The target is aminoglycoside 6'-N-acetyltransferase.

Target sequence: MRHALTLRDGDLRLRPLTEADLAALCALALSCAGELRLMGSPPTSPAYYRAALEAPDALPFVVEVGGELAGSTRLGDIRAAHAGAEIGWTWLHPRHYGSGVNRRMKRLLLEHAFGAMGMERVQLKTDLLNVRSQRAIEGLGAVREGVLRAHLRRPDGSMRDTVMYSVTRAEWPGVRARLSEMA

Starting minibinder sequence: SKEYAKDFDPFSKKEMETILKVFLKEFERAGKTKEELIEFLKDNFSDKNYALLLKFAKEEAESGKSPIFK

Predicted starting complex, target first:
């Protein structure tokens, strides 16, 4: 959905996705498309971002580092009645891998979800083949819950097994401390 | 993938300029050549959008804003 939430940590900014951002995001994603092949849907397509803007259960963001476009992320699958949300639909240009940007971005989203949104659970999903993403999620201190077998069709037509992770409200203070020490 | 531009129908002139500026910056940063950029545009865009992107690339080169097209 369209929203007005901005989250910031130093040079890192998560700002609302708008329709004006689609061309630049698609172009940036296309420039590194090989590194994004394990996403469940293609961030090179404007439909990927339009779906986020139209979804009533999603807060889509543009990720900026030093005022420069770096990727996109989302708080989605928001189920307010059940105090549940998902951090996902996340991609960064490969130049930001191993830089701490992903960790700082997840911290901002978790802090907002457990704080202002009052969530009890935040889940994260990734492709079973995506070892880098699994390591990053595990490195946050998220708990691996299992594998959703044949969960999604990848853009190339193959079937994706998806690993499910979560962080609970009770775990959040420990996760936050872990993320602060890694900074 | 080669499917990106086919879902974006039609691109406005402003959107095509934005797209080109992103590619110029990314290819310069990666140390890629003019020929590599031209091939990439050809592989990923329709003939109409490829021609428009090439037109904007020539305009950027004429203004001295893009080292790739020197």
């Amino acid at each position: 959905m369209r929203h007005a939430l901005t989250l910031r940590d130093g040079d890192l900014r998560l700002r609302p996705l708008t329709e004006a951002d689609l061309a630049a995001l698609c172009a940036l994603a296309l420039s590194c498309a090989g590194e994004l092949r394990l996403m469940g849907s293609p961030p090179t397509s404007p439909a990927y971002y339009r779906a986020a803007l139209e979804a009533p259960d999603a807060l889509p963001f543009v990720v900026e580092v030093g005022g420069e476009l770096a990727g996109s992320t989302r708080l989605g699958d928001i189920r307010a009645a059940h105090a549940g949300a998902e951090i996902g639909w996340t991609w960064l240009h490969p130049r930001h891998y191993g830089s701490g940007v992903n960790r700082r971005m997840k911290r901002l989203l978790l802090e907002h979800a457990f704080g202002a949104m009052g969530m009890e659970r935040v889940q994260l999903k990734t492709d079973l083949l995506n070892v880098r993403s699994q390591r990053a999620i595990e490195g946050l201190g998220a708990v691996r819950e299992g594998v959703l077998r044949a969960h999604l069709r990848r853009p190339d037509g193959s079937m994706r097994d998806t690993v499910m992770y979560s962080v609970t409200r009770a775990e959040w203070p420990g996760v936050r401390a872990r993320l602060s020490e890694m900074a | 993938s080669k499917e990106y531009a086919k879902d974006f129908d039609p691109f406005s002139k402003k959107e095509m300029e934005t797209i080109l500026k992103v590619f110029l910056k990314e290819f310069e940063r990666a140390g890629k050549t003019k020929e590599e950029l031209i091939e990439f545009l050809k592989d990923n865009f329709s003939d109409k959008n490829y021609a428009l992107l090439l037109k904007f690339a020539k305009e950027e080169a004429e203004s001295g804003k893009s080292p790739i097209f020197k």

All structures and binding effects described here are computed predictions, and none has been measured.

The first candidate carries the binder mutations F8L+E26K, and predicted affinity falls sharply. In the starting design, binder F8 rests on target P46, while binder E26 lies against target L28 and S31, hydrogen-bonds to H93 and forms a salt bridge with R95. The mutant cannot be placed reliably on the target. Lysine would bring a positive charge up to R95, a plausible cause, though F8L may contribute. The starting sequence remains the working design.

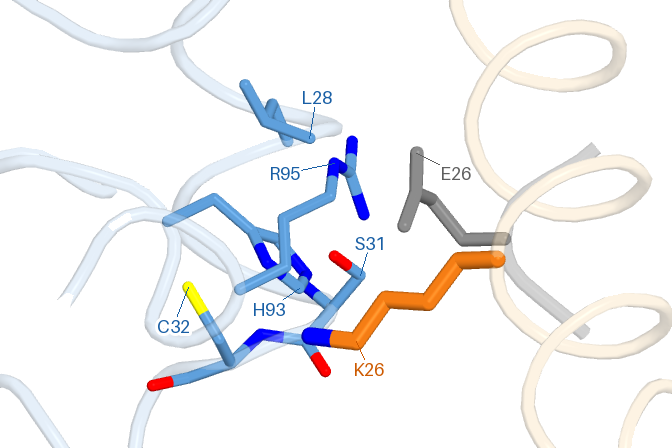
E26K is overlaid on the earlier pose near target L28, S31, H93 and R95, with the old side chain gray, the new one orange and target residues blue. Here and below, any dashes link polar atoms that lie close in one sampled model; the text follows the consensus of the predictions, so the two can differ.

F23R+R29Q is strongly disfavored by the calculation. Binder F23 normally covers target A27 and L30, and binder R29 pairs with target E68 while leaning on R95. No dependable binding mode emerges. Arginine at position 23 probably puts a charge on a nonpolar patch, and glutamine at 29 cannot form a salt bridge.

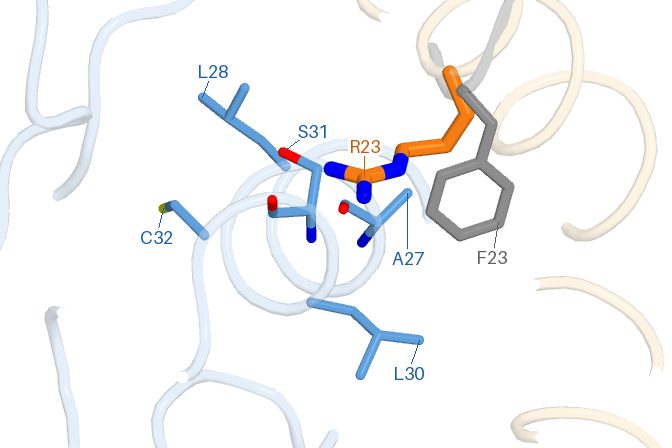
F23R is superimposed on the earlier pose beside target A27, L30 and S31.

With E26R+F40H, the candidate comes out far behind in the prediction. The charge facing target R95 is again reversed, and binder F40, which reaches from the third helix to target L30, becomes a smaller, more polar ring. The modelled complex is too uncertain to supply new contacts, and either mutation could account for the loss.

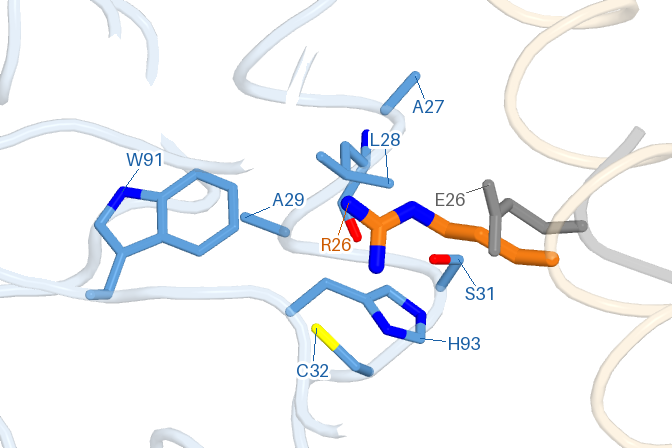
E26R is laid onto the earlier pose among target L28, S31, W91 and H93.

E15R+F40S is expected to hurt binding badly. In the working design, binder E15 sits against target A23 and binder F40 against target L30, but the mutant has no trustworthy placement. Serine is likely too small and polar to cover a leucine as a phenyl ring does, although the charge reversal at position 15 cannot be excluded as a cause.

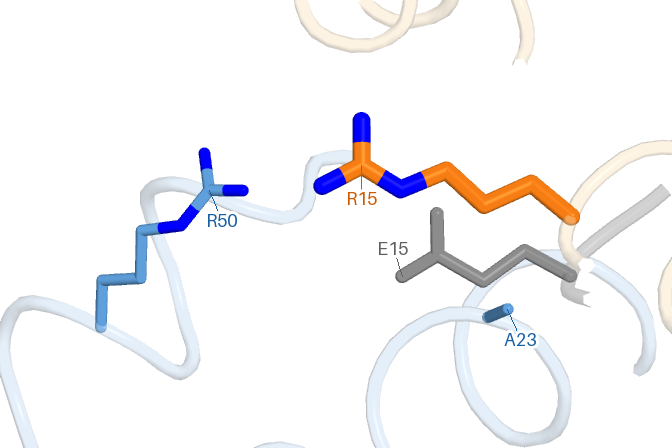
E15R is shown with target A23 and R50.

Predicted affinity also falls steeply for E15F+F40V. Both new side chains are hydrophobic, which might seem to suit target A23 and L30, yet no convincing complex forms in the model. If position 40 is responsible, nonpolar character alone is insufficient, perhaps because short, branched valine lacks the reach of phenylalanine.

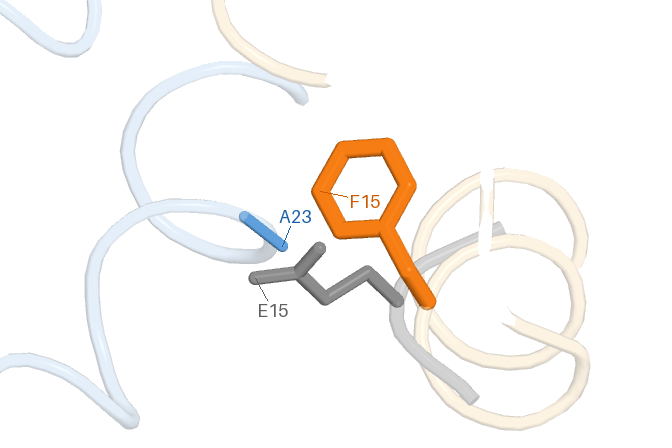
E15F appears next to target A23.

The candidate E15V+F23V comes out behind the working design in the prediction. Binder V15 only grazes target A23, and binder V23 only grazes target A27, giving up the contact that phenylalanine makes with L30. Elsewhere, binder F40 gains target S31, but binder I19 loses target A23. The valines appear too short to keep the binder's second helix snug against this alanine-rich surface.

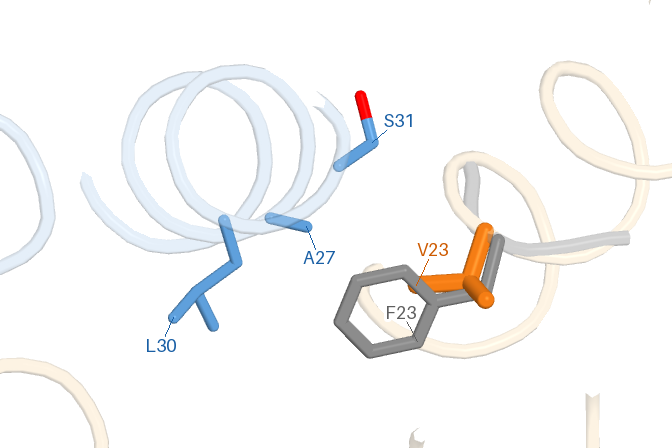
F23V is shown facing target A27, L30 and S31.

D7G+R29M leaves predicted affinity about level, and the working design is kept. Binder D7, in the first helix, has no stable partner, and glycine there just brushes target P46 and R50. Methionine at binder position 29 still lies against target R95, losing both the salt bridge to E68 and the like-charge encounter with R95. Those effects may roughly cancel. Binder E15 also slips off target A23 without an evident net cost.

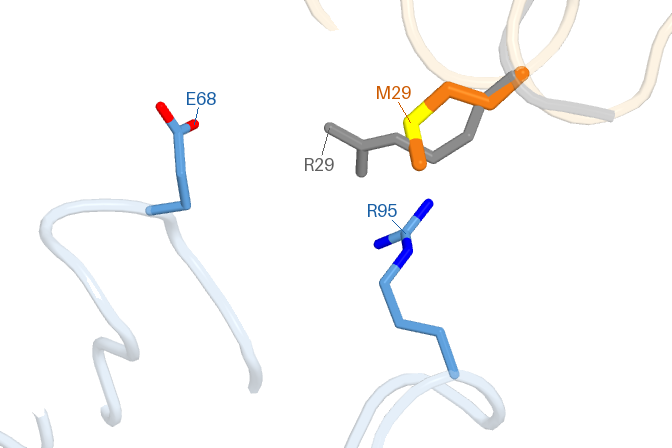
R29M is drawn with target E68 and R95.

I19D+K25W is heavily disfavored by the calculation. Binder I19 ordinarily spans target A23 and A27, and binder K25 forms a salt bridge with target E68. With no reliable structure for the mutant complex, the explanation is an inference: aspartate would have to shed water to sit against alanine methyl groups, and tryptophan offers E68 no complementary charge.

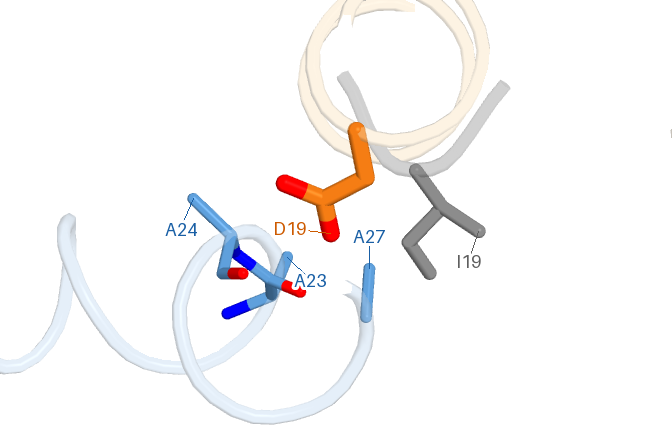
I19D is overlaid on the earlier pose by target A23, A24 and A27.

For F23Y+E26K, predicted affinity falls a long way. Tyrosine adds a hydroxyl to the binder ring that covers target A27 and L30, and lysine removes the carboxylate that engages target H93 and R95. The binder's position becomes uncertain, as it does with F8L+E26K. This repetition casts suspicion on the charge reversal, without clearing the tyrosine.

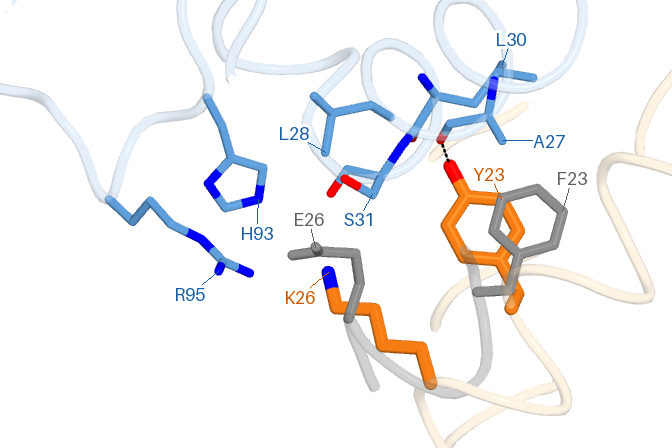
F23Y+E26K is shown with target A27, L28, L30, S31, H93 and R95.

D7G+V22E ends up far behind in the prediction. Binder V22 nestles among target A24, A27 and L28, and the mutant finds no well-defined pose. Because D7G is tolerated alongside R29M, V22E is the likelier cause. These nonpolar target side chains offer nothing to compensate for burying a carboxylate.

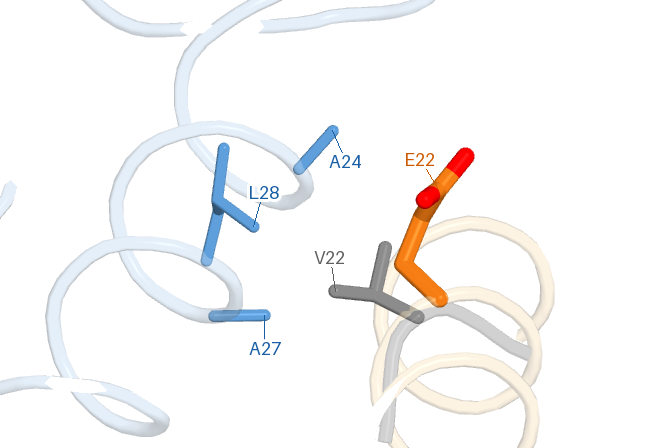
V22E is set onto the earlier pose amid target A24, A27 and L28.

Combining F23Y+F45V is expected to hurt considerably. Binder Y23 keeps target A27 but trades L30 for S31, and valine at binder loop position 45 hardly reaches L30, where phenylalanine sits firmly. Binder F40 picks up target S31. Thinner coverage of L30 may matter, as may the burial of the tyrosine hydroxyl, but this pair does not separate the two.

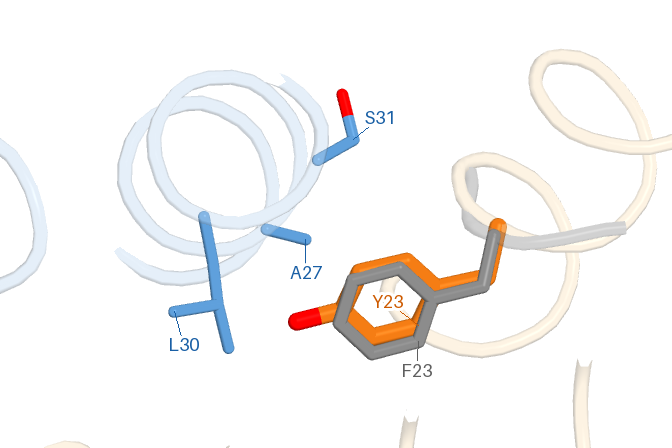
F23Y appears alongside target A27, L30 and S31.

Y4W+T18L makes essentially no difference to the prediction and is not carried forward. Binder Y4 only skims target T44, whereas tryptophan settles against target C26, L30 and T44. Meanwhile, binder T18 rests on target A24, but leucine makes only glancing contact with A23 and A24. A gain on the binder's first helix may offset a loss on its second, or both may be unimportant.

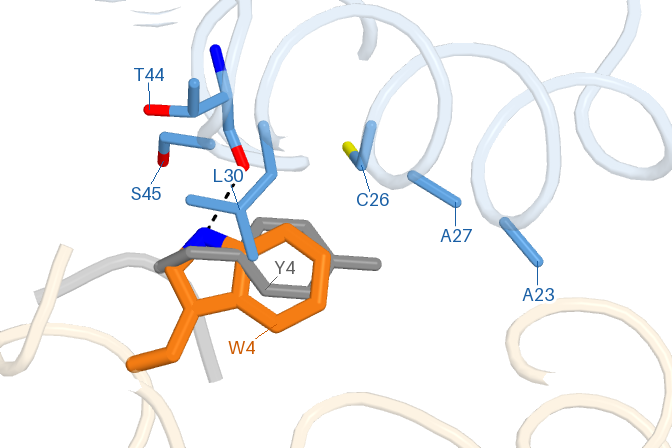
Y4W is shown near target C26, L30, T44 and S45.

With E26L+R29Y, predicted affinity falls markedly. The binder gives up the charges that pair position 26 with target R95 and position 29 with target E68, and it cannot be positioned with confidence. Leucine could in principle pack against target L28, but its side chain cannot hydrogen-bond to H93. Since an uncharged residue at 29 is tolerated in D7G+R29M, losing E26 seems the stronger explanation, though tyrosine's bulk may add to it.

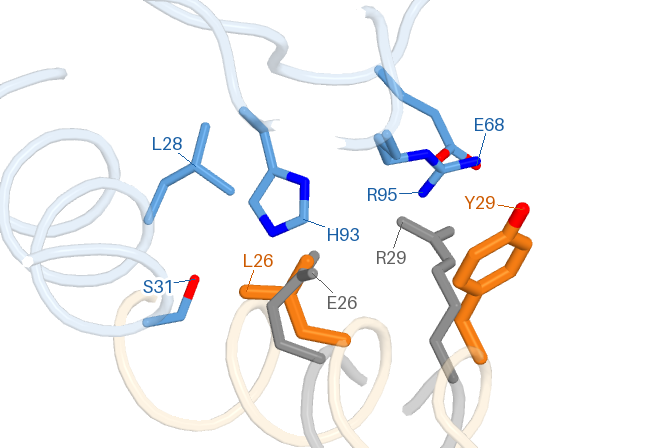
E26L+R29Y is shown among target L28, S31, E68, H93 and R95.

V22S+F45L comes out far behind the working design in the prediction. Serine replaces the binder valine that fits against target A24, A27 and L28, and leucine replaces a binder ring lying on target L30. No credible pose results. Together with V22E, this suggests that position 22 needs a nonpolar side chain, although both candidates that shrink F45 also fare poorly.

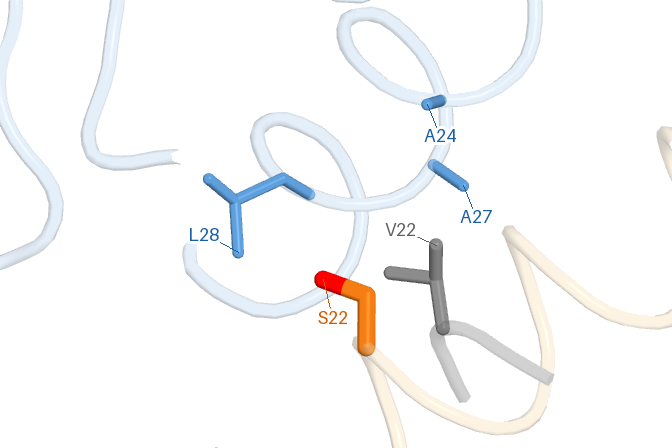
V22S is overlaid on the earlier pose beside target A24, A27 and L28.

The candidate Y4T+T18Y is strongly disfavored by the calculation. Binder position 4 exchanges a faint contact with target T44 for a faint one with S45, and binder Y18 lies on target A24 as threonine does. These modest contact changes do not explain so large a loss.

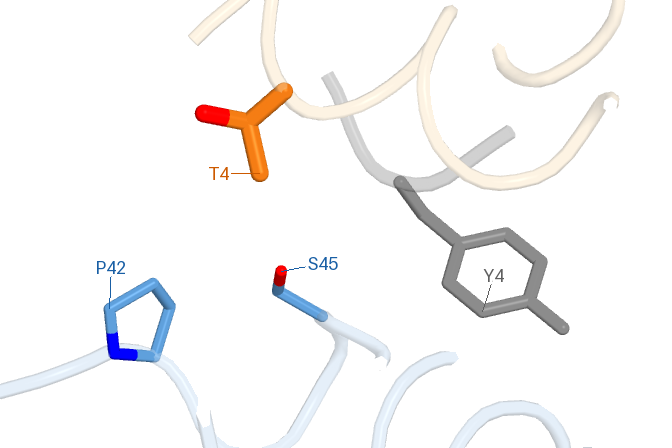
Y4T is drawn near target P42 and S45, with the old binder laid onto the new pose.

The pair F23L+R29K is strongly favored by the calculation and becomes the working design. Binder L23 holds on to target A27 and contacts S31 in place of L30. Binder K29 keeps the salt bridge with target E68 and no longer presses on R95, though the positive charges remain close. In the first helix, binder Y4 gains target A33 and binder D7 gains target S45, hinting that the binder settles differently.

Tyrosine at position 23 also reaches target A27 and S31, so that contact pattern alone cannot explain the gain. Leucine may simply fit better, being less bulky than the aromatics, longer than valine and well suited to a helix. Lysine may also ease crowding at target R95, so the credit belongs to the pair.

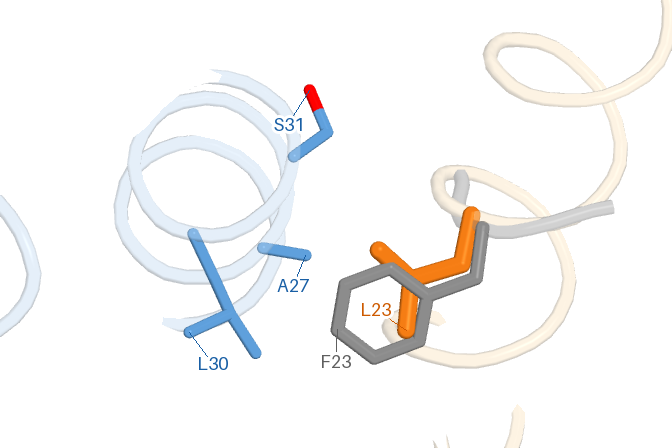
F23L is shown against target A27, L30 and S31.

On this new background, D43E+I68L is expected to hurt severely, and the working design stands. Neither binder position 43, in the third helix, nor 68, in a loop, has a lasting contact with the target before or after mutation. Both substitutions are chemically conservative, and the contacts offer no explanation for the result.

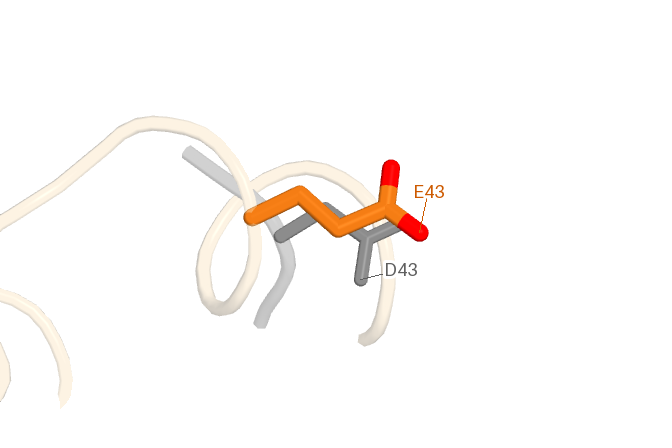
D43E is shown with no target residue close enough to draw.

With P10G+L20F, predicted affinity rises, and both mutations join the working design. Binder position 10 lies in a loop and position 20 in the second helix, and neither engages the target steadily in either design. The effect is presumably indirect: glycine could let the loop relax, and phenylalanine could alter the binder's internal packing. The contacts establish neither idea.

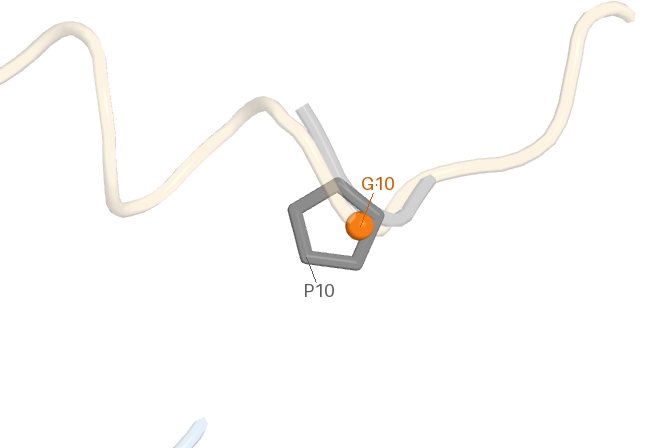
P10G is shown without target residues, as none lies near enough.

The best design overall is the starting sequence with P10G+L20F+F23L+R29K, which comes out far ahead of the start in the prediction and has a confidently modelled interface.

Final sequence: SKEYAKDFDGFSKKEMETIFKVLLKEFEKAGKTKEELIEFLKDNFSDKNYALLLKFAKEEAESGKSPIFK

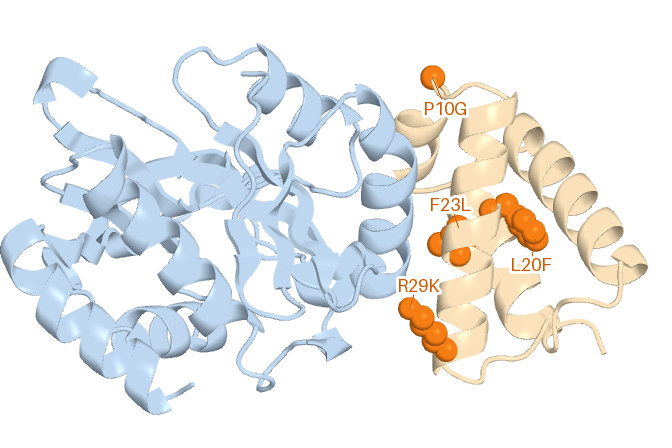
The whole final complex shows the target in pale blue and the binder in pale orange, with side chains that differ from the start as orange spheres.

The predictions favor a binder that lays a helix of closely fitting, mostly nonpolar side chains along target A23, A24, A27 and L28. Binder T18, I19, V22 and L23 form this face, with E15 at one end. Candidates with a charge at 19, 22 or 23, or serine at 22, are strongly disfavored. At 23, leucine appears in the best design, whereas valine and tyrosine appear only in disfavored ones.

Around target L30, the favored arrangement is a largely aromatic cover from binder Y4, F8, F40 and F45, joined by N44. Binder F11 adds packing against target L22, A23, C26 and P46. Every candidate that shrinks Y4, F8, F40 or F45 loses much predicted affinity.

At the polar edge, the predictions favor keeping glutamate at binder position 26 for target H93 and R95, and avoiding lysine, arginine or leucine there. Binder K25 and K29 pair with target E68, although the charge at 29 appears dispensable. Because all mutations come in pairs, these preferences for single positions remain inferences, and even conservative changes away from the interface need checking.